# Fitting a nanobody to SpoIIAA: a greasy patch between charges

The target is SpoIIAA, an anti-anti-sigma regulatory factor from the Chlorobium/Pelodictyon group. The binder is a nanobody, and residues in both proteins are numbered sequentially along the chains shown.

Target sequence: MEFSVDTSAGVRVGVAILPERIDAASCAELQAAAAGWLKQTANLVFDCSGLDFIDSSGLGVLVSTLRKTIEQDGDLKLACLGMKASMLMELTKAKRLFSIHPDAVSAIAAFHGGVRQ

Starting binder sequence: EVQLVESGGGLVEAGGSLRLSCVASGLTFSEYNIAWFRQVPGQEREFVSHIDRLFGSTYYADSVKGRFTISRDNAKNAMYLQMNELKPDDTAVYYCAANFERRGSSLNPDSWAFWGQGTQVTVSS

Predicted complex (target, then binder):
């Protein structure tokens, strides 16, 4: 999983590119990686452009990561959310928890949307 | 149109208590992050407390921890700030605030989209 930090306008935003699949067999790797990313910044963007499949275990990791960002006064925003993941999140009523954006650029900009930095 | 209206301010002796209220129209407090800020003339607005919209967790400025309690009544679409053990340093105009999208630190007034007009709290010795 690739991770980079955008520091434009003085706001640190971590951008992670999610893998093709997040399920019960692989969600522990994402959870461990996210713990490391949260040490660098509480403002995260998960780029879902390559994410083809996610199940309830993967969704649980997304929600627990969101909770941890909120506890550190940040947020987890999702970018490029595909149809399958969007439907799962809608059916489980989890979609309303997340700030969802069409691409990573717009998700990063939503952190900079405040009047002053 | 969104309106946030504070009430409950006034003059109180040091050591006393006040309860501030904020009633919202045009938005539903249970769906928003909600906060109290305060301002002394000539100074920036200072974070006091907030409740996050996702998990209902409460947060307090160190200067008010243990003395102030933020709460919410979803049926009345109202937010409250119970202020105990008041000190002269608590004298300020108190504002309620709300936002949906997290843009930056909750301590920064610029992160908050909607504001009330304020209610004066004056603590005398």
């Amino acid at each position: 999983m690739e991770f980079s930090v955008d520091t434009s306008a003085g706001v640190r935003v971590g951008v992670a590119i999610l893998p093709e699949r997040i399920d019960a067999a692989s969600c522990a790797e994402l959870q461990a990686a996210a713990a490391g990313w949260l040490k660098q910044t509480a403002n995260l963007v998960f780029d879902c452009s390559g994410l083809d499949f996610i199940d309830s275990s993967g969704l649980g990791v997304l929600v627990s990561t969101l909770r941890k960002t909120i506890e550190q006064d940040g947020d987890l925003k999702l970018a490029c959310l595909g149809m399958k993941a969007s439907m799962l999140m809608e059916l489980t009523k989890a979609k309303r928890l997340f700030s969802i954006h069409p691409d990573a650029v717009s998700a990063i900009a939503a952190f900079h949307g405040g009047v002053r930095q | 149109e969104v309106q946030l209206v504070e009430s409950g301010g006034g003059l109180v002796e040091a050591g006393g208590s006040l309860r501030l209220s904020c009633v919202a129209s045009g938005l539903t407090f249970s769906e928003y992050n909600i906060a109290w800020f305060r301002q002394v003339p000539g100074q920036e607005r200072e974070f006091v407390s907030h409740i996050d919209r996702l998990f209902g967790s409460t947060y307090y400025a160190d200067s008010v921890k243990g003395r102030f309690t933020i709460s919410r009544d979803n049926a009345k679409n109202a937010m409250y700030l119970q202020m105990n053990e008041l000190k002269p340093d608590d004298t300020a105009v108190y504002y309620c605030a709300a936002n949906f999208e997290r843009r930056g630190s909750s301590l920064n007034p610029d992160s908050w989209a909607f504001w009330g007009q304020g209610t004066q709290v004056t603590v005398s010795s």

The site poses a mixed chemical problem. Helices of the target offer a nonpolar patch, with Val63, Leu66, Ile70 and Leu97 among its residues. Close by lie acidic Asp73 and Asp75 and basic Lys77 and Arg96, while Phe111 and Gly113 mark another edge. A binder has to cover the greasy part and answer the charges. Each trial below changes the baseline, the best design so far. Every structure and every effect on binding here is a computer prediction; none has been measured.

## R102T

Problem. In the baseline, the binder's CDR3 residue Arg102 packs against the target's Ile70 and Asp75, forms a salt bridge with Asp73, and hydrogen-bonds to Lys77 through its own backbone. Is R102T likely to hurt the interaction with the target?

Solution. Yes, it is predicted to weaken binding, so the baseline stands. The model cannot place Thr102 with any certainty. Threonine is shorter and uncharged, so the likely cost is the salt bridge to Asp73.

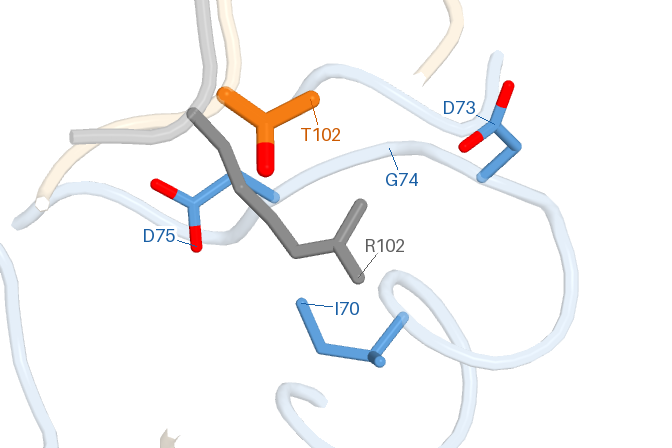
Close-up of R102T beside the target's Ile70, Asp73, Gly74 and Asp75, with the old side chain gray, the new one orange and the target's residues blue. In every panel, a dashed line is a polar contact in that particular model; only those that persist from model to model count as bonds in the text.

## L54I

Problem. Leu54, in CDR2 of the binder, packs against the target's Leu66, Ile70 and Leu97. Does L54I undermine what the baseline already does well?

Solution. No, it builds on it: binding is predicted to improve, and Ile54 joins the baseline. Ile54 touches the same three residues, while neighboring Phe55 gains packing on Val63 and Leu66. The two side chains are equally greasy, so the benefit probably comes from shape rather than polarity.

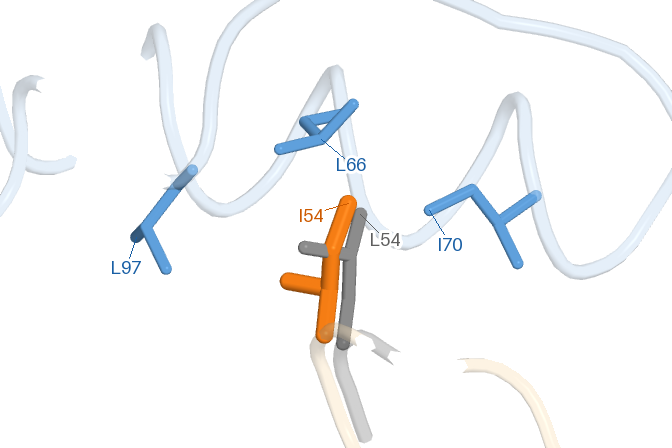
Close-up of L54I with the target's Leu66, Ile70 and Leu97.

## R53W/Y59N

Problem. Two CDR2 residues change together. The side chain of Arg53 hydrogen-bonds to the backbone of the target's Arg96, and Tyr59 packs on Glu71. Briefly: R53W/Y59N and binding?

Solution. Badly impaired, according to the prediction, and the baseline is kept. Neither new side chain settles into a trusted position. The pair probably gives up a hydrogen bond and an aromatic contact, but the trial cannot divide the blame between them.

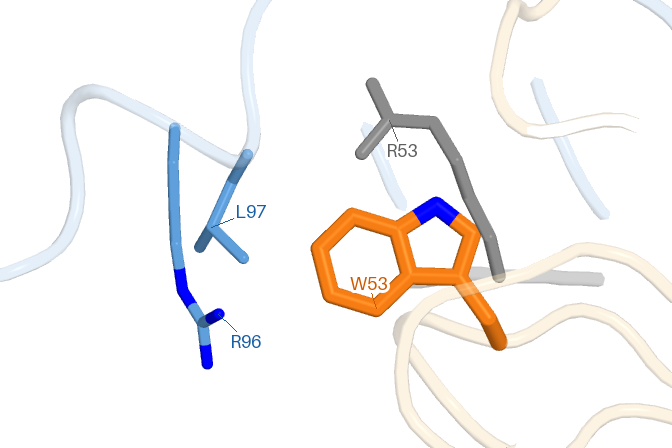
Close-up of R53W with the target's Arg96 and Leu97.

## E101W

Problem. Glu101 in CDR3 has mixed company: a salt bridge with the target's Lys77 and a hydrogen bond to Ser99, but also the like charge of Asp75 nearby. If you tried E101W in the binder, what outcome for binding would you anticipate?

Solution. A large improvement is predicted, and Trp101 enters the baseline. It packs across the target's Arg96, Leu97, Phe98 and Ser99, although Ile54 loses its contact with Ile70. A broad aromatic surface probably repays the lost polar bonds, and the repulsion from Asp75 goes away.

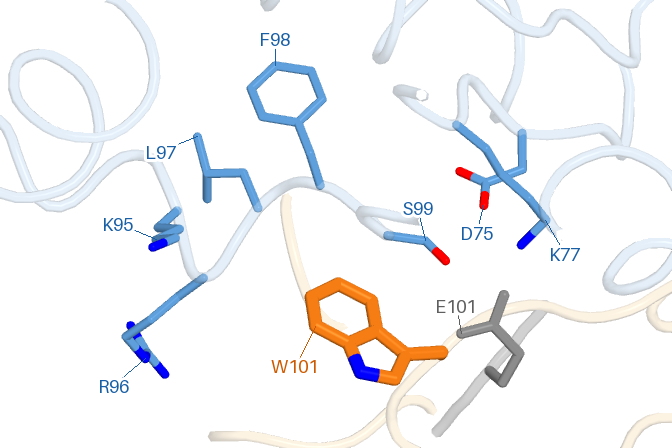
Close-up of E101W with the target's Asp75, Lys77, Lys95, Arg96, Leu97, Phe98 and Ser99.

## I54A

Problem. In the new baseline, the binder's Ile54 packs on the target's Leu66 and Leu97. Is trimming it, by I54A, likely to hurt the interaction?

Solution. No, predicted binding stays about the same, and with no gain the baseline keeps Ile54. Ala54 makes only faint contact with Leu66, Ile70 and Leu97, and Trp101 no longer packs on Arg96. Tyr59, however, now packs on Ile70, which may offset part of the loss.

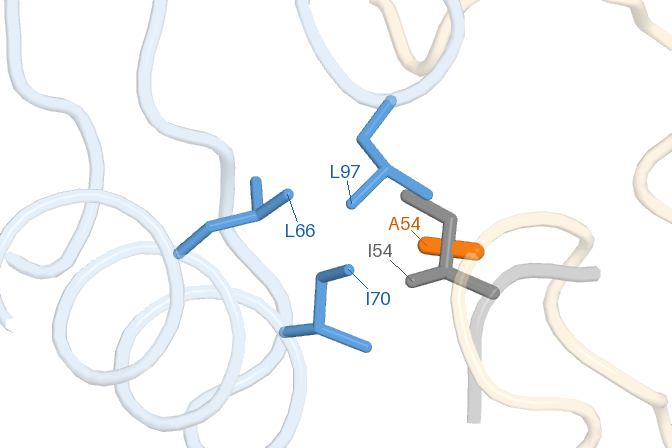
Close-up of I54A with the target's Leu66, Ile70 and Leu97.

## G104L/D110G

Problem. Both substitutions fall in CDR3. Gly104 lightly touches the target's Phe111 and Gly113, and Asp110 lightly touches Gly113. Does G104L/D110G undermine what the baseline does well?

Solution. Yes, severely, by the prediction, so the baseline is unchanged. Leu104 actually gains contacts, packing on Val11, Phe111 and His112 and pairing backbone to backbone with Phe111, while Gly110 has no lasting contact. The added contacts do not explain the decline, and the two substitutions are not separated here.

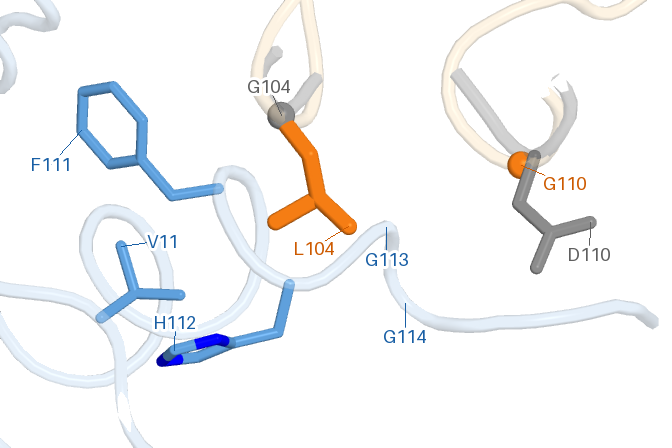
Close-up of G104L/D110G with the target's Val11, Phe111, His112, Gly113 and Gly114.

## I54L

Problem. The binder's Ile54 still packs on the target's Leu66 and Leu97. Briefly: I54L, made now that Trp101 is present, and binding?

Solution. Strongly impaired, the model predicts, and Ile54 stays. Leu54 packs on Leu66, Ile70 and Leu97, one residue more than before, while Phe55 loses Val63. These contacts do not account for so large a drop. Since alanine holds level here, lack of bulk is not the issue; the shape of leucine may be.

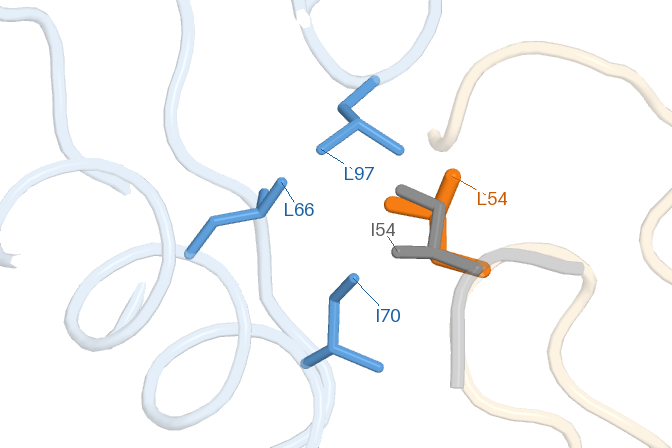
Close-up of I54L with the target's Leu66, Ile70 and Leu97.

## W101P

Problem. Trp101 of the binder packs on the target's Arg96, Leu97, Phe98 and Ser99. If you tried W101P, what outcome for binding would you anticipate?

Solution. A steep decline is predicted, and the baseline keeps its tryptophan. Pro101 has no reliable placement in the model. Proline is smaller and not aromatic, so it probably cannot replace the surface that tryptophan covers.

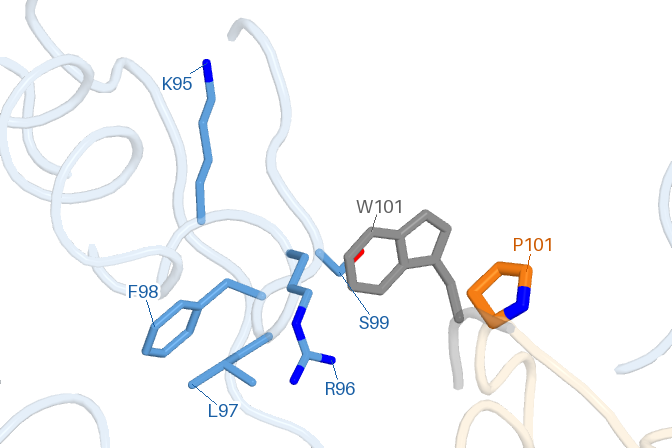
Close-up of W101P with the target's Lys95, Arg96, Leu97, Phe98 and Ser99.

## L107R/S111A

Problem. In CDR3, the greasy Leu107 only grazes the target's acidic Asp73, and Ser111 has no lasting contact. Is L107R/S111A likely to hurt the interaction?

Solution. No, it should help: predicted binding improves, and both substitutions join the baseline. Arg107 forms a salt bridge with Asp73, Ala111 lightly touches Gly113, and Tyr59 gains packing on Glu71. Pairing opposite charges is a plausible source of the gain, though the trial does not isolate it from S111A.

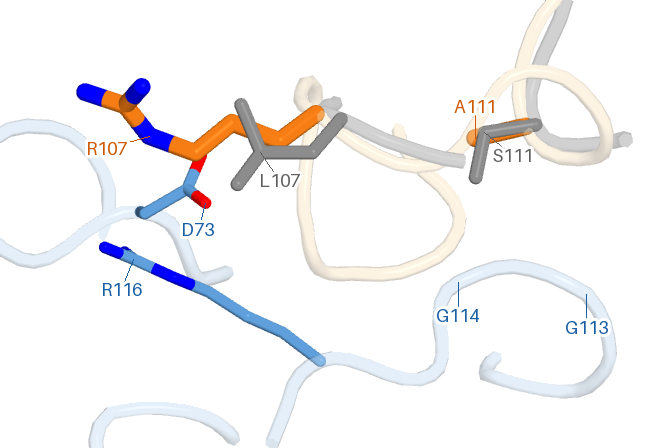
Close-up of L107R/S111A with the target's Asp73, Gly113, Gly114 and Arg116.

## E31Y

Problem. Glu31, in CDR1 of the binder, forms a salt bridge with the target's Arg96. Does E31Y undermine what the baseline already does well?

Solution. Yes, binding is predicted to weaken, and Glu31 remains. Tyr31 finds no stable partner on the target. Tyrosine carries no negative charge to offer Arg96, so the lost salt bridge is the likely reason.

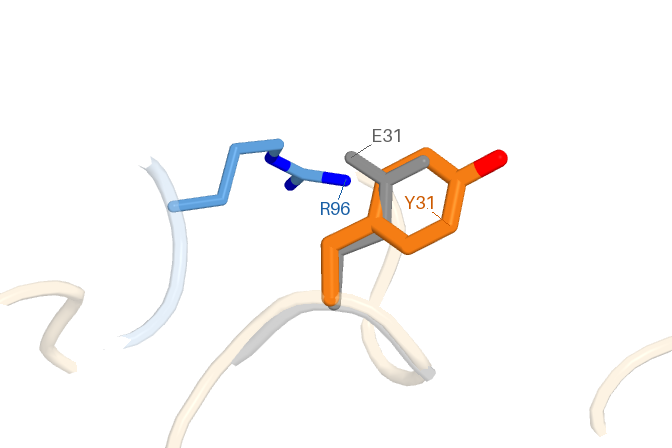
Close-up of E31Y with the target's Arg96.

## G104R

Problem. Gly104 of the binder now makes slight contact with the target's Asn43, Asp73 and Phe111. Briefly: G104R and binding?

Solution. Impaired, by the prediction, so glycine stays in the baseline. Arg104 only skims Gly10, Val11, Phe111 and His112, while its neighbors Phe100 and Trp101 both lose their packing on Arg96. A large side chain here probably disturbs the rest of the loop.

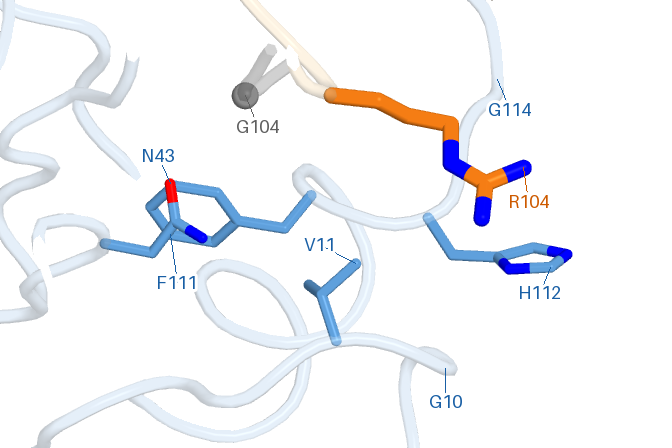
Close-up of G104R with the target's Gly10, Val11, Asn43, Phe111, His112 and Gly114.

## S105Y

Problem. Ser105, in CDR3 of the binder, hydrogen-bonds to the target's Asp73. If you tried S105Y, what outcome for binding would you anticipate?

Solution. A sharp decline is predicted, and the baseline keeps Ser105. The model gives Tyr105 no dependable position. Tyrosine also has a hydroxyl group, so its much greater size is the likelier problem.

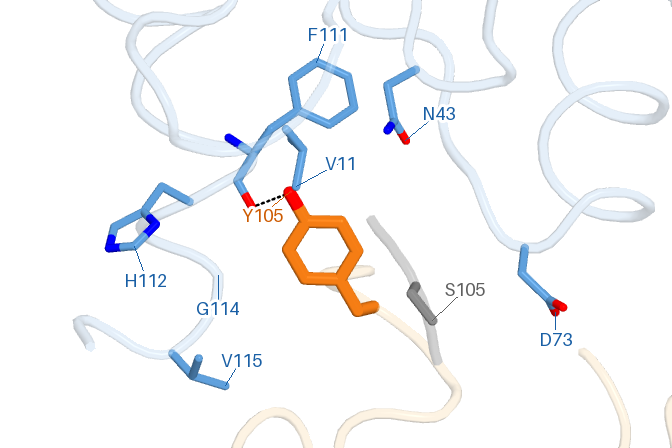
Close-up of S105Y with the target's Val11, Asn43, Asp73, Phe111, His112, Gly114 and Val115.

## F55V/S57T

Problem. In CDR2, Phe55 packs on the target's Val63, Leu66, Arg67 and Ile70, whereas Ser57 has no lasting contact. Is F55V/S57T likely to hurt the interaction?

Solution. Yes, it is predicted to hurt it greatly, and the baseline stands. Val55 keeps Arg67 and Ile70 but loses Val63 and Leu66; Thr57 still touches nothing steadily. Ile54 swaps Leu66 for Ile70, and Tyr59 lets go of Glu71. The smaller side chain at 55 is a likely cause, though S57T came with it.

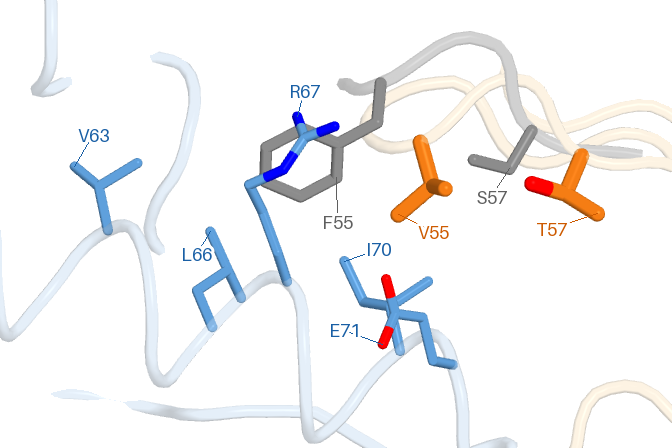
Close-up of F55V/S57T with the target's Val63, Leu66, Arg67, Ile70 and Glu71.

## Y59W/R102K

Problem. Tyr59 packs on the target's Ile70 and Glu71. Arg102 packs on Ile70 and Asp75, forms a salt bridge with Asp73, and hydrogen-bonds to the backbone of Gly74 by its side chain and to Lys77 by its backbone. Does Y59W/R102K undermine the baseline?

Solution. Yes, predicted binding weakens, and neither substitution is kept. Trp59 holds only Glu71. Lys102 keeps the salt bridge and the bond to Lys77, but both residues lose Ile70, and Phe100 loses Arg96. Less cover over Ile70 may matter; which substitution costs more is unknown.

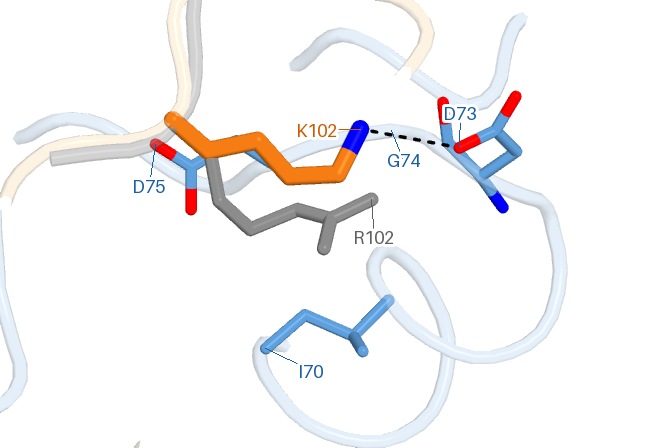
Close-up of R102K with the target's Ile70, Asp73, Gly74 and Asp75.

## R102A/D110E

Problem. Arg102 has the contacts just described, and Asp110 packs on the target's Gly113. Briefly: R102A/D110E and binding?

Solution. Impaired, the model predicts, and the baseline holds. Ala102 keeps packing on Asp75 and the backbone bond to Lys77, but the salt bridge to Asp73 is gone. Glu110 only brushes Gly113 and Gly114. Losing the positive charge at 102 probably contributes, although D110E is not ruled out.

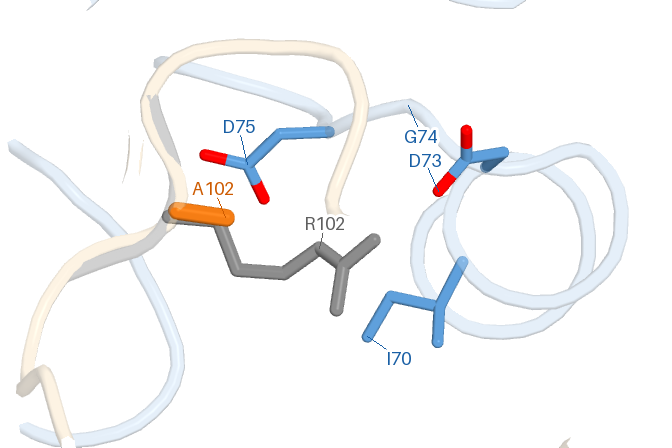
Close-up of R102A with the target's Ile70, Asp73, Gly74 and Asp75.

## The best design

The overall best is the baseline after L107R/S111A. It carries L54I, E101W, L107R and S111A, and is predicted to bind far better than the starting design.

Final binder sequence: EVQLVESGGGLVEAGGSLRLSCVASGLTFSEYNIAWFRQVPGQEREFVSHIDRIFGSTYYADSVKGRFTISRDNAKNAMYLQMNELKPDDTAVYYCAANFWRRGSSRNPDAWAFWGQGTQVTVSS

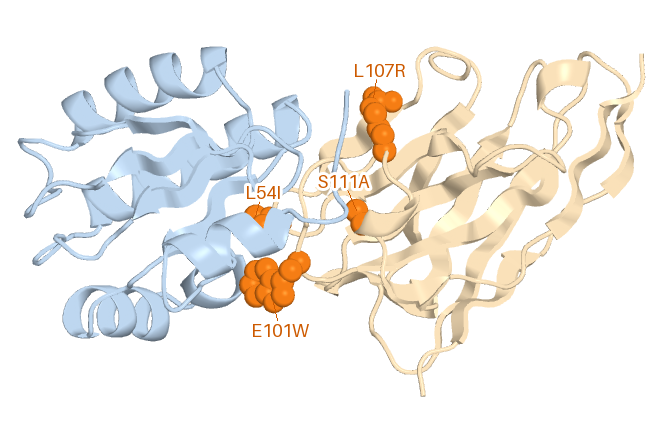
The whole final complex, with the target pale blue, the binder pale orange, and the side chains that differ from the start shown as orange spheres.

## What this target wants from a binder

The predictions favor a nonpolar center with charges matched around it. Over the target's Leu97 and its neighbors, position 101 wants tryptophan: glutamate ranks far lower, and so does proline. At 54, isoleucine beats leucine both before and after Trp101 arrives, yet alanine matches it, so greasy bulk alone is a poor guide. Phenylalanine at 55 seems worth keeping for the patch around Leu66 and Ile70, though its only test included a second substitution.

Around that center, opposite charges are favored. Glu31 suits the target's Arg96. Arg102 suits Asp73: threonine alone is worse there, while lysine and alanine also fail, but in company with other changes. Arg107 plausibly helps with the same aspartate, without separate proof. Arg53 and Tyr59 look useful, but they too were tested only in combinations.

Where CDR3 passes Asp73 and Phe111, small residues are favored. Position 105 wants serine rather than tyrosine, and 104 wants glycine rather than arginine; leucine at 104 also fails, alongside D110G. Asp110 itself is best left alone, since both trials that change it decline, though never by that change alone. The things to avoid are bulk at 104 and 105, loss of charge at 31 and 102, and the assumption that more contacts always mean stronger predicted binding.